# Reading an antibody interface on a LytTR-family regulator, one edit at a time

What is the target, and how does the starting design sit on it? The target is a LytTR family transcriptional regulator from Lacihabitans; proteins of this family typically bind DNA through their LytTR domain. The binder is an antibody Fv, with one heavy and one light variable domain. Every structure and every outcome here is computed by a prediction model, and none has been tested at the bench.

Target sequence: MALKNLHIIRNIELDPEDILMFESDVNYSLIWLQNGRKLTVAKTLKQISEIVKDAPFVRVNRQVMLNAFHVKCLGDNTNKQTVELNNGVKITFSRRRAADAQNYIQKYLIN

Starting design: VH: DVQLQESGPGLVKPSQSLSLTCSVTGYSVTKYVRWSWIRQFPGNKLEWMGYIRLSGSTNFNPSLKSRFSITRDTSKNQFFLKLNSVTTEDTATYYCTRTDFTPRYRVFWGQGTSVTVSS VL: DIQLTQTTSSLSASLGDRVTISCRASQDILFFLNWYQQKPDGTVKLLIYYADNLQSGVPSRFTASGSGRDYSLAISNLEQEDIATYFCQQRLSLPITFGGGTKLEIK

In silico complex, binder last:
């Protein structure tokens, strides 16, 4: 895996490590920095996913693509398919994505 | 807790190469880290020289790119600076740093090592 | 390159005072600004990251704010241990750059 700076905002190279997740907001996306601050960008999650394809981002539901580096733990593996990020935010996997997304995230979990 | 210590020669002659070692001790919960060299000139100006990620990915200050390199030995918890063709303008205190992005953003600095480039 | 300007290079204050140190960027840096404290013995530590987040272990009398190009660090109830040089750093754009520093002295 090659970790390189990301060209999501014109003329700016963002460090992938600074990004907690991307969240869909109608015709825009929010870039969540790890401290909770949000930047708005006029790109869809699909457009962003192409830019970040070599970084450890994974789509977990219709609205969220998260950074596996910032996952604290996977939630209850029995009925509620959730992930907790290092800042305490909890995201629910879409049912169809849960298995693949959990397997992806598992590679990056820190014991 | 993470601690960094720079080591190497304090005096280097012009046109030679400067080599410094950063030794890292202590425990950290993350291996997703970035290691950097920063130098401070007489008069207190700080200059970022470059960084290396655990992945081996690097970014260098363009003004130093052809002369400057960072390498690492993860088995010894060390990383290294090499600066070729030094001049008196490379006289500075050299700091190594470590940045942890997970679980929280943290930056650790070494104590600094003074390097004089003189005939 | 993004230039950071700390117009005040030296600042004198009394114990218990509140001081403010400014940092201006040559362009919008989108809150990608850190503040560092360098003690007289040369040791450096991170005080503030992402413009206004206080690092763990830093006293709450340190605060920071700013957006766009203009950022500031404030120290209230000034203590002897606050004697240091304070540097801002931007890390939005490579090369990463620092301000010229503001040396704080107690009179």
């Amino acid at each position: 895996m090659a970790l390189k700076n990301l060209h999501i905002i014109r003329n700016i190279e963002l460090d992938p490590e600074d990004i907690l997740m991307f969240e869909s907001d109608v015709n825009y996306s929010l870039i969540w920095l790890q401290n909770g601050r949000k930047l708005t960008v006029a790109k869809t999650l699909k457009q962003i996913s192409e830019i970040v394809k070599d970084a450890p981002f994974v789509r977990v539901n219709r609205q969220v693509m998260l950074n596996a580096f910032h996952v604290k733990c996977l939630g209850d593996n029995t009925n509620k398919q959730t992930v907790e990020l290092n800042n305490g935010v909890k995201i629910t996997f879409s049912r169809r994505r849960a298995a693949d997304a959990q397997n992806y995230i598992q590679k990056y979990l820190i014991n | 807790d993470v601690q960094l210590q720079e080591s190497g020669p304090g005096l280097v002659k012009p046109s030679q190469s400067l080599s410094l070692t950063c030794s890292v001790t202590g425990y950290s919960v993350t291996k997703y880290v970035r290691w950097s060299w920063i130098r401070q000139f007489p008069g207190n100006k700080l200059e970022w020289m470059g960084y290396i990620r655990l992945s081996g990915s690097t970014n260098f200050n363009p003004s130093l790119k052809s002369r400057f390199s960072i390498t690492r030995d993860t088995s010894k918890n060390q990383f290294f600076l090499k600066l070729n063709s030094v001049t008196t303008e490379d006289t500075a205190t050299y700091y190594c740093t470590r940045t942890d992005f997970t679980p929280r953003y943290r930056v650790f600095w070494g104590q600094g090592t003074s390097v004089t480039v003189s005939s | 390159d993004i230039q950071l300007t700390q117009t005040t290079s030296s600042l004198s204050a009394s114990l218990g005072d509140r001081v403010t140190i400014s940092c201006r960027a040559s362009q919008d840096i989108l809150f990608f600004l850190n503040w560092y404290q360098q003690k007289p013995d040369g040791t450096v530590k991170l005080l503030i990251y992402y413009a206004d987040n206080l690092q763990s272990g830093v006293p709450s009398r340190f605060t920071a704010s700013g957006s766009g190009r203009d950022y500031s660090l404030a120290i209230s109830n000034l203590e002897q241990e606050d004697i240091a040089t304070y540097f801002c750093q931007q890390r939005l754009s490579l090369p990463i750059t620092f301000g010229g520093g503001t040396k704080l002295e107690i009179k």

Residues are numbered sequentially along each chain as shown. In the starting model, both chains meet an acidic stretch of the target, D15, E17 and D18. Heavy R34 and R53 form salt bridges with D15 and E17, and light R91 with D15 and D18. The heavy chain also reaches L3, N5, F69, H70 and N86. The light chain covers L33, Q34 and N35 with Y50, pairs D52 with the target's R37, and rests L92 on I12.

Each step below edits the parent sequence, meaning the best design so far.

## 1. Light Y50->D

Light Y50->D, in CDR-L2: keep or toss, binding-wise? Toss; binding is predicted to worsen by a large margin, so the parent sequence stays. Y50 hydrogen-bonds to the target's D18 and Q34 and packs against D18, L33, Q34 and N35. D50 keeps only N35, through a hydrogen bond and packing, and puts a negative charge near D18. Repulsion between the two acids, plus the lost aromatic surface, probably explains the drop.

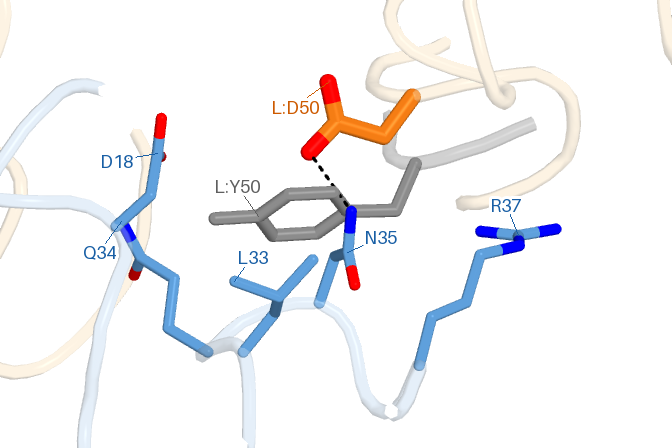
Close-up of light Y50->D, with the old side chain gray, the new one orange and target residues D18, L33, Q34, N35 and R37 blue. The close-ups each come from a single predicted structure, whose polar contacts are dashed; the description keeps to bonds found in a majority of the models.

## 2. Heavy Y32->L with heavy S55->D

How does pairing heavy Y32->L in CDR-H1 with S55->D in CDR-H2 compare with the parent sequence? It probably outperforms it, and both edits are carried forward. Y32 packs on the target's F69; L32 packs on F69, E17 and H70. S55 makes only marginal contact with M1 and L3, while D55 packs on A2 and its side chain hydrogen-bonds to the backbone of L3. A greasy residue beside F69 and a polar one at L3 both look suitable, though the step cannot divide the credit.

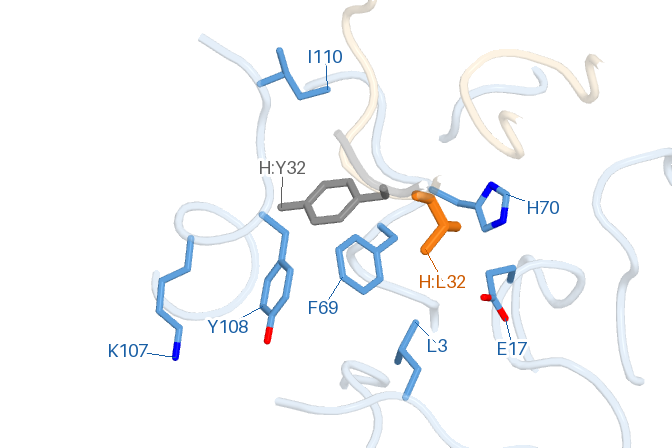
Close-up of heavy Y32->L, with target residues L3, E17, F69, H70, K107, Y108 and I110.

## 3. Heavy R34->I with light S93->N and light I96->K

Is the variant with heavy R34->I (CDR-H1), light S93->N and light I96->K (both CDR-L3) going to bind the target worse? No, better, by prediction, and all three edits join the parent sequence. R34 gives up salt bridges with the target's D15 and E17, and I34 packs on E17 instead. On the light chain, two positions without steady contacts gain them: N93 hydrogen-bonds to the backbone of N11 and E13 and packs on I12, and K96 forms a salt bridge with D15. Heavy Y51 also gains hydrogen bonds to N5 and D15. Perhaps K96 makes up for the positive charge lost at R34, but the edits are not separated.

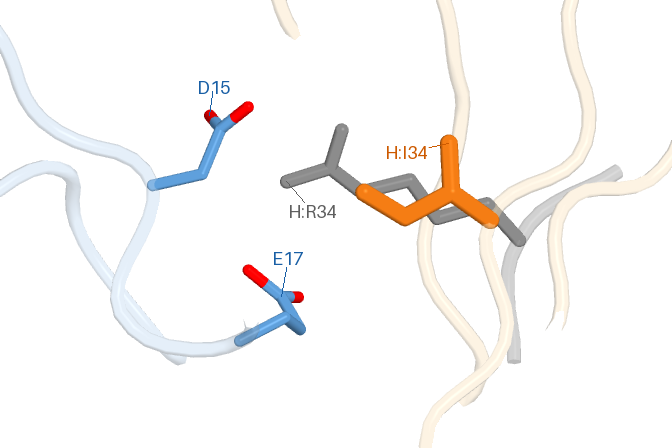
Close-up of heavy R34->I, with target residues D15 and E17.

## 4. Heavy F101->Y with heavy Y105->G and light D52->I

Is the effect of heavy F101->Y and Y105->G (CDR-H3) with light D52->I (CDR-L2) on interface affinity enhancing, neutral or detrimental? Detrimental, and strongly so in the model; the parent sequence stands. Y101 keeps F101's packing on the target's E17 and D18 and adds a backbone hydrogen bond to Q34. G105 loses a contact with Q34 that was already marginal. I52 still packs on R37 but cannot form D52's salt bridge. Losing that charge pairing is a plausible cause, though three edits changed together.

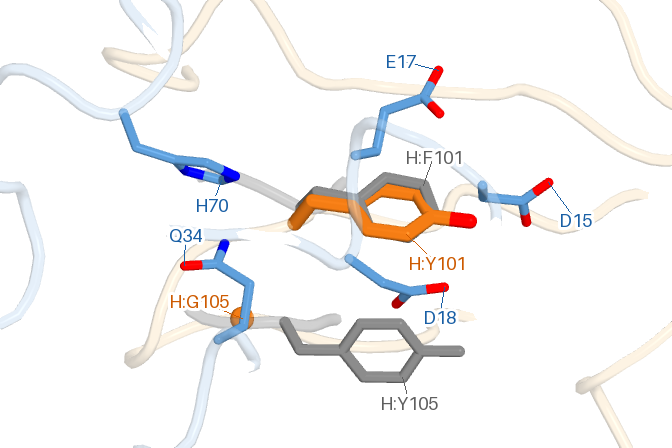
Close-up of heavy F101->Y and Y105->G, with target residues D15, E17, D18, Q34 and H70.

## 5. Heavy K31->R with light F32->L

Heavy K31->R and light F32->L, each in the first CDR of its chain: keep or toss? Either; binding is predicted to be about unaffected, and the parent sequence is retained. K31 packs on the target's F69 and I110. R31 keeps F69 and hydrogen-bonds to the backbone of K107 and Y108. F32 packs on L14, D18, L33 and L39, whereas the smaller L32 holds only D18 and L33. Both edits preserve the general character of the side chain, which may be why little changes.

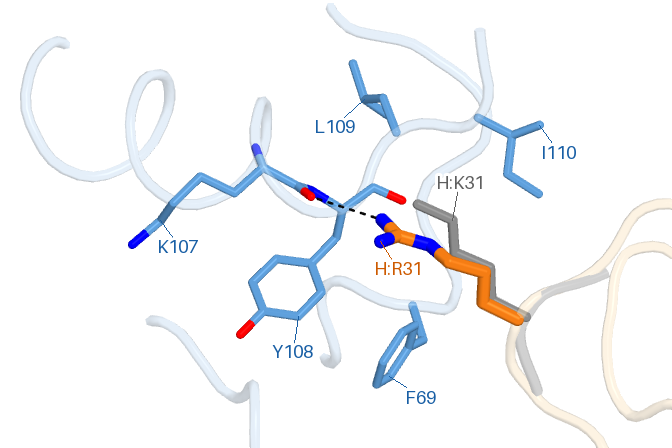
Close-up of heavy K31->R, with target residues F69, K107, Y108, L109 and I110.

## 6. Heavy L32->M with light L92->Y and light N93->T

How do heavy L32->M (CDR-H1), light L92->Y and light N93->T (both CDR-L3) fare beside the parent sequence? They probably underperform it by a wide margin, and none is kept. M32 packs on the same target residues as L32: E17, F69 and H70. Y92 still packs on I12. T93, however, has only marginal contact where N93 hydrogen-bonds to the backbone of N11 and E13. Those lost polar contacts are the clearest local change, but the step does not isolate them.

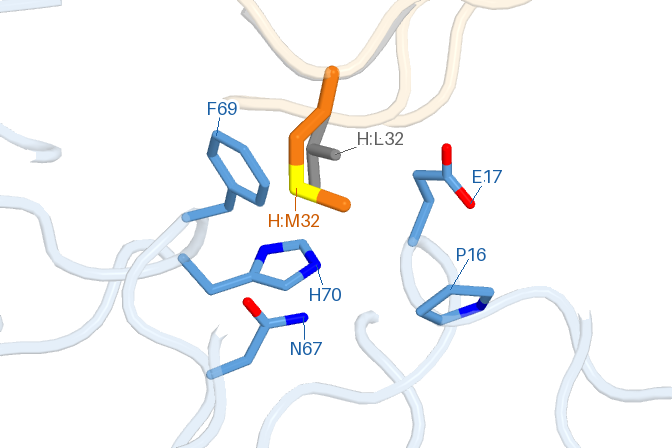
Close-up of heavy L32->M, with target residues P16, E17, N67, F69 and H70.

## 7. Heavy K31->A with light D52->S and light L94->T

Is the variant with heavy K31->A (CDR-H1), light D52->S (CDR-L2) and light L94->T (CDR-L3) going to bind the target worse? Yes, worse, according to the model, so the parent sequence remains. A31 keeps packing on the target's F69 but loses I110. S52 hydrogen-bonds to R37 in place of D52's salt bridge. T94 exchanges packing on E13 for a hydrogen bond. A neutral serine probably holds the positive R37 less well than an aspartate, though any of the edits could contribute.

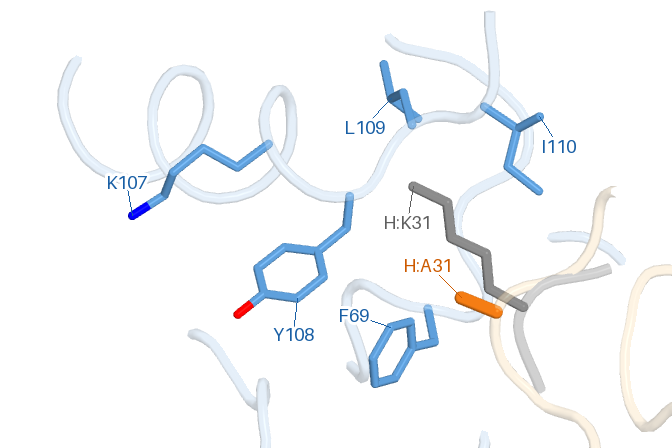
Close-up of heavy K31->A, with target residues F69, K107, Y108, L109 and I110.

## 8. Light F32->V with light Y50->T

How would light F32->V (CDR-L1) with Y50->T (CDR-L2) be classed: enhancing, neutral or detrimental? Detrimental, with a large predicted loss; the parent sequence is unchanged. F32 packs on the target's L14, D18, L33 and L39, while V32 only grazes L33. Y50 hydrogen-bonds to D18 and packs on D18, L33, Q34 and N35, while T50 packs on N35 alone. Removing two aromatic rings probably strips away much of the contact surface here, but the share of each is unknown.

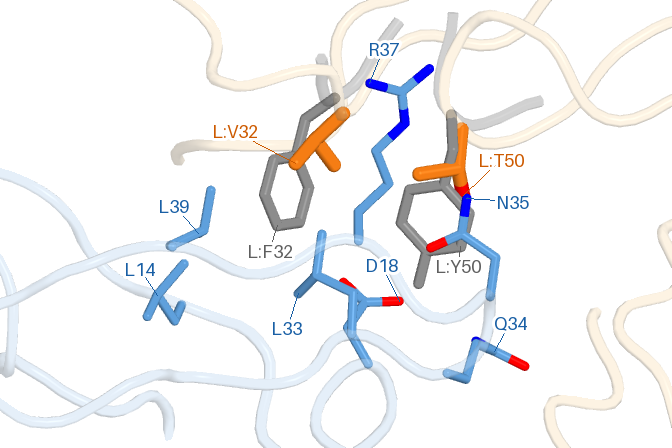
Close-up of light Y50->T and F32->V, with target residues L14, D18, L33, Q34, N35, R37 and L39.

## 9. Heavy T102->S

Heavy T102->S, in CDR-H3: keep or toss? Either; the model expects about the same binding, and the parent sequence keeps T102. T102 packs on the target's H70, whereas S102 hydrogen-bonds to N86. Both are small and polar, so one modest contact may simply stand in for another.

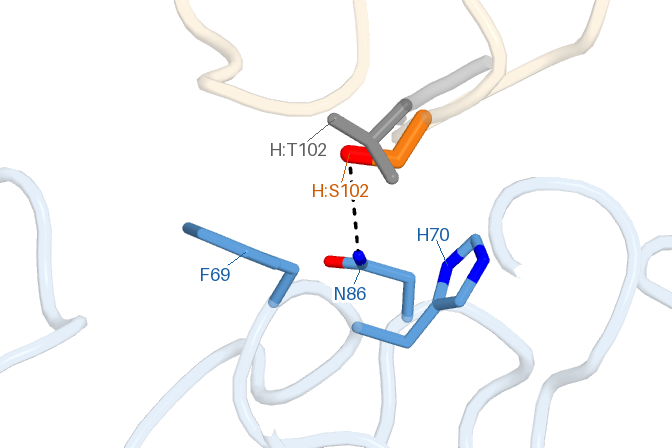
Close-up of heavy T102->S, with target residues F69, H70 and N86.

## 10. Heavy Y51->K with heavy T102->L

How do heavy Y51->K (CDR-H2) and T102->L (CDR-H3) together measure up to the parent sequence? They probably underperform it, and neither is adopted. Y51 hydrogen-bonds to the target's N5 and D15 and packs on D15. K51 keeps the N5 bond and forms a salt bridge with D15, and L102 packs on N86 as well as H70. These direct contacts look favorable and do not explain the result. Nearby, heavy N59 loses its hydrogen bond to N5, and heavy F101 its packing on D18.

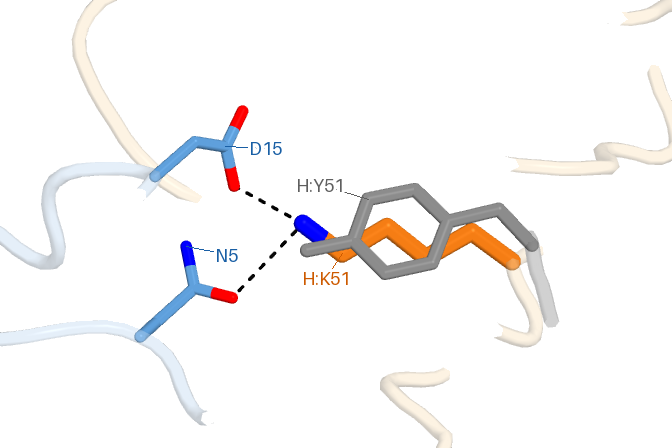
Close-up of heavy Y51->K, with target residues N5 and D15.

## 11. Heavy S57->G with light Y50->H and light K96->R

Is the variant with heavy S57->G (CDR-H2), light Y50->H (CDR-L2) and light K96->R (CDR-L3) going to bind the target worse? Yes, much worse, in the prediction, and the parent sequence holds. G57 has no side chain to make S57's hydrogen bond to the backbone of the target's L3. H50 packs only on N35, losing Y50's contacts with D18, L33 and Q34. R96 preserves the salt bridge with D15. The smaller ring at position 50 probably covers less of the target, but the loss of S57 is mixed in.

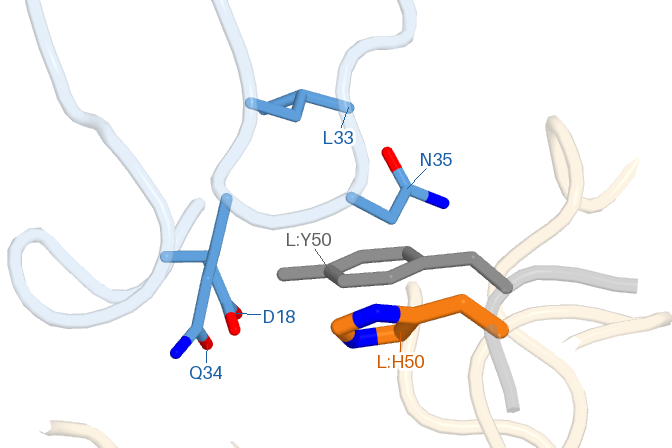
Close-up of light Y50->H, with target residues D18, L33, Q34 and N35.

## 12. Heavy K31->R

Does heavy K31->R, in CDR-H1 and made alone, enhance, weaken or leave interface affinity unchanged? Neutral, by prediction; the parent sequence keeps K31. R31 packs on the target's F69 and I110 as K31 does, and adds a hydrogen bond to the backbone of K107. The positive charge is the same, so the swap is probably too mild to matter much.

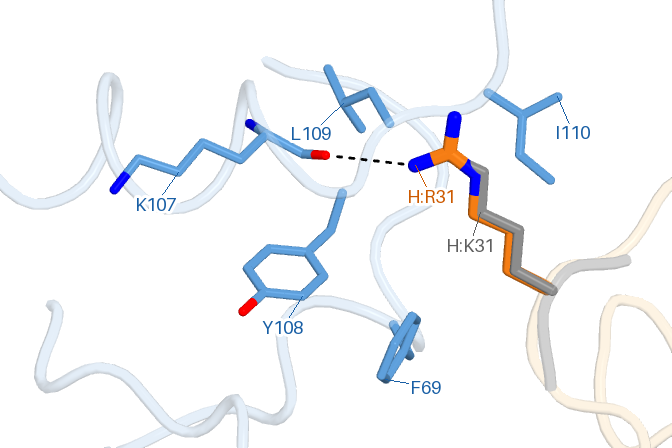
Close-up of heavy K31->R, with target residues F69, K107, Y108, L109 and I110.

## 13. Heavy T30->A

Heavy T30->A, at the edge of CDR-H1: keep or toss? Keep; binding is predicted to improve, and A30 enters the parent sequence. T30 has only a marginal contact with the target's I110, and A30 has no steady one. Around it, heavy K31 loses its packing on F69 and I110, and L32 loses H70, while heavy L54 gains F69 and D55 gains L3. This mixed exchange does not clearly explain the gain.

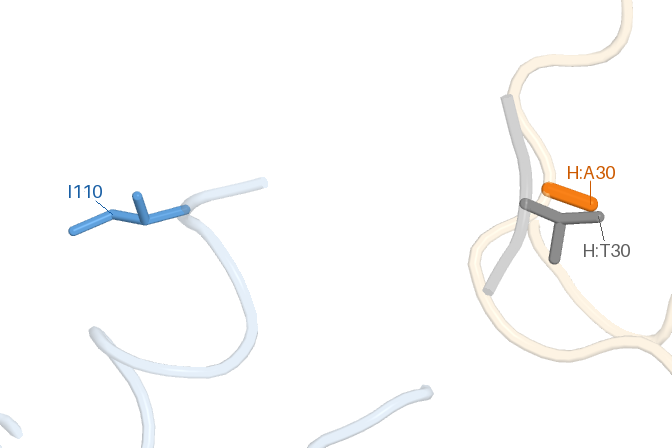
Close-up of heavy T30->A, with target residue I110.

## 14. Light L94->Y

How does light L94->Y, in CDR-L3, compare with the parent sequence? It probably underperforms it, so L94 stays. L94 packs on the target's E13, while Y94 packs on N5, E13 and D15 and hydrogen-bonds to D15. More contact at this position does not bring a better prediction. The larger side chain may disturb its surroundings: heavy Y51 loses packing on D15, and heavy L54 loses F69.

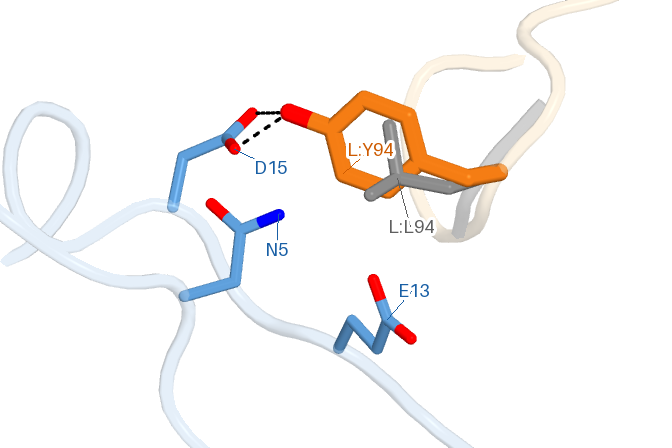
Close-up of light L94->Y, with target residues N5, E13 and D15.

## 15. Heavy R53->F with heavy T102->M and light L92->T

Is the variant with heavy R53->F (CDR-H2), heavy T102->M (CDR-H3) and light L92->T (CDR-L3) going to bind the target worse? Yes, far worse, in the model's estimate, and the parent sequence is kept. R53 hydrogen-bonds to N5 and the backbone of L3 on the target, packs on L3, and forms salt bridges with D15 and E17. T102 packs on H70, and L92 on I12. The model gives no reliable placement for the edited version, so its new contacts cannot be read. Phenylalanine cannot replace arginine's charge, a likely part of the loss.

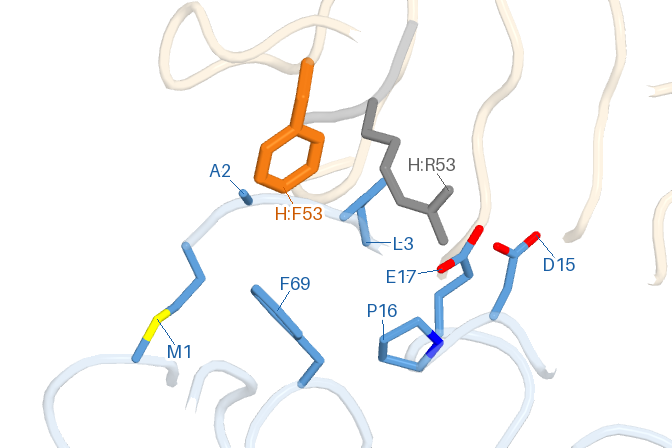
Close-up of heavy R53->F, with target residues M1, A2, L3, D15, P16, E17 and F69.

## The design that comes out ahead

Which sequence is the overall best? It is the parent sequence from step 13, carrying heavy T30->A, Y32->L, R34->I and S55->D with light S93->N and I96->K. It is predicted to be far better than the start, with a confidently modelled interface.

Final design: VH: DVQLQESGPGLVKPSQSLSLTCSVTGYSVAKLVIWSWIRQFPGNKLEWMGYIRLDGSTNFNPSLKSRFSITRDTSKNQFFLKLNSVTTEDTATYYCTRTDFTPRYRVFWGQGTSVTVSS VL: DIQLTQTTSSLSASLGDRVTISCRASQDILFFLNWYQQKPDGTVKLLIYYADNLQSGVPSRFTASGSGRDYSLAISNLEQEDIATYFCQQRLNLPKTFGGGTKLEIK

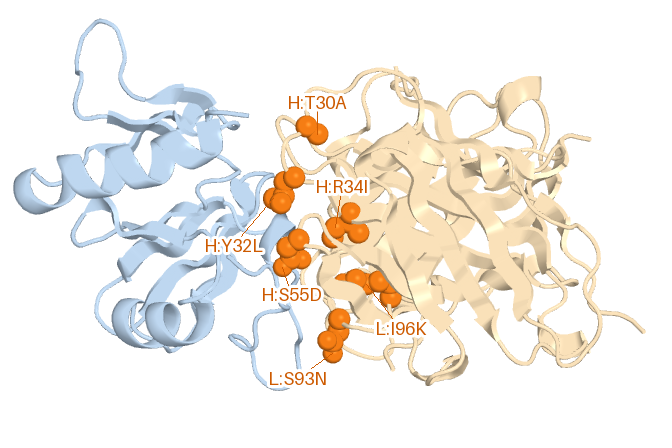
The whole final complex, with the target pale blue, the binder pale orange and the side chains that differ from the start shown as orange spheres.

## What this target wants from a binder

Which positions carry the interface? The predictions favor keeping light Y50, a large aromatic that covers D18, L33, Q34 and N35. Aspartate there fares far worse alone, and threonine and histidine do so in company. Light F32 lies beside it; leucine is tolerated in a paired edit, while valine appears only alongside the loss of Y50.

Where does charge belong? Positive side chains suit the target's acidic stretch: heavy R53 and light K96 at D15, and light R91 at D18. Light D52 suits the target's R37, since both replacements come with worse predictions, though always among other edits. An acid at light 50, close to D18, is best avoided.

What suits the remaining edges? Heavy L32 offers a greasy surface to F69, and heavy D55 and S57 offer polar side chains to the backbone of L3. Light N93 does the same for N11 and E13. Support for these comes from combined edits, so it is suggestive only. Heavy K31->R and T102->S make little difference by themselves.

What is the broader caution? Extra contacts are not a reliable guide: light L94->Y gains several and is predicted to be worse, while heavy T30->A gives up a marginal one and is predicted to be better.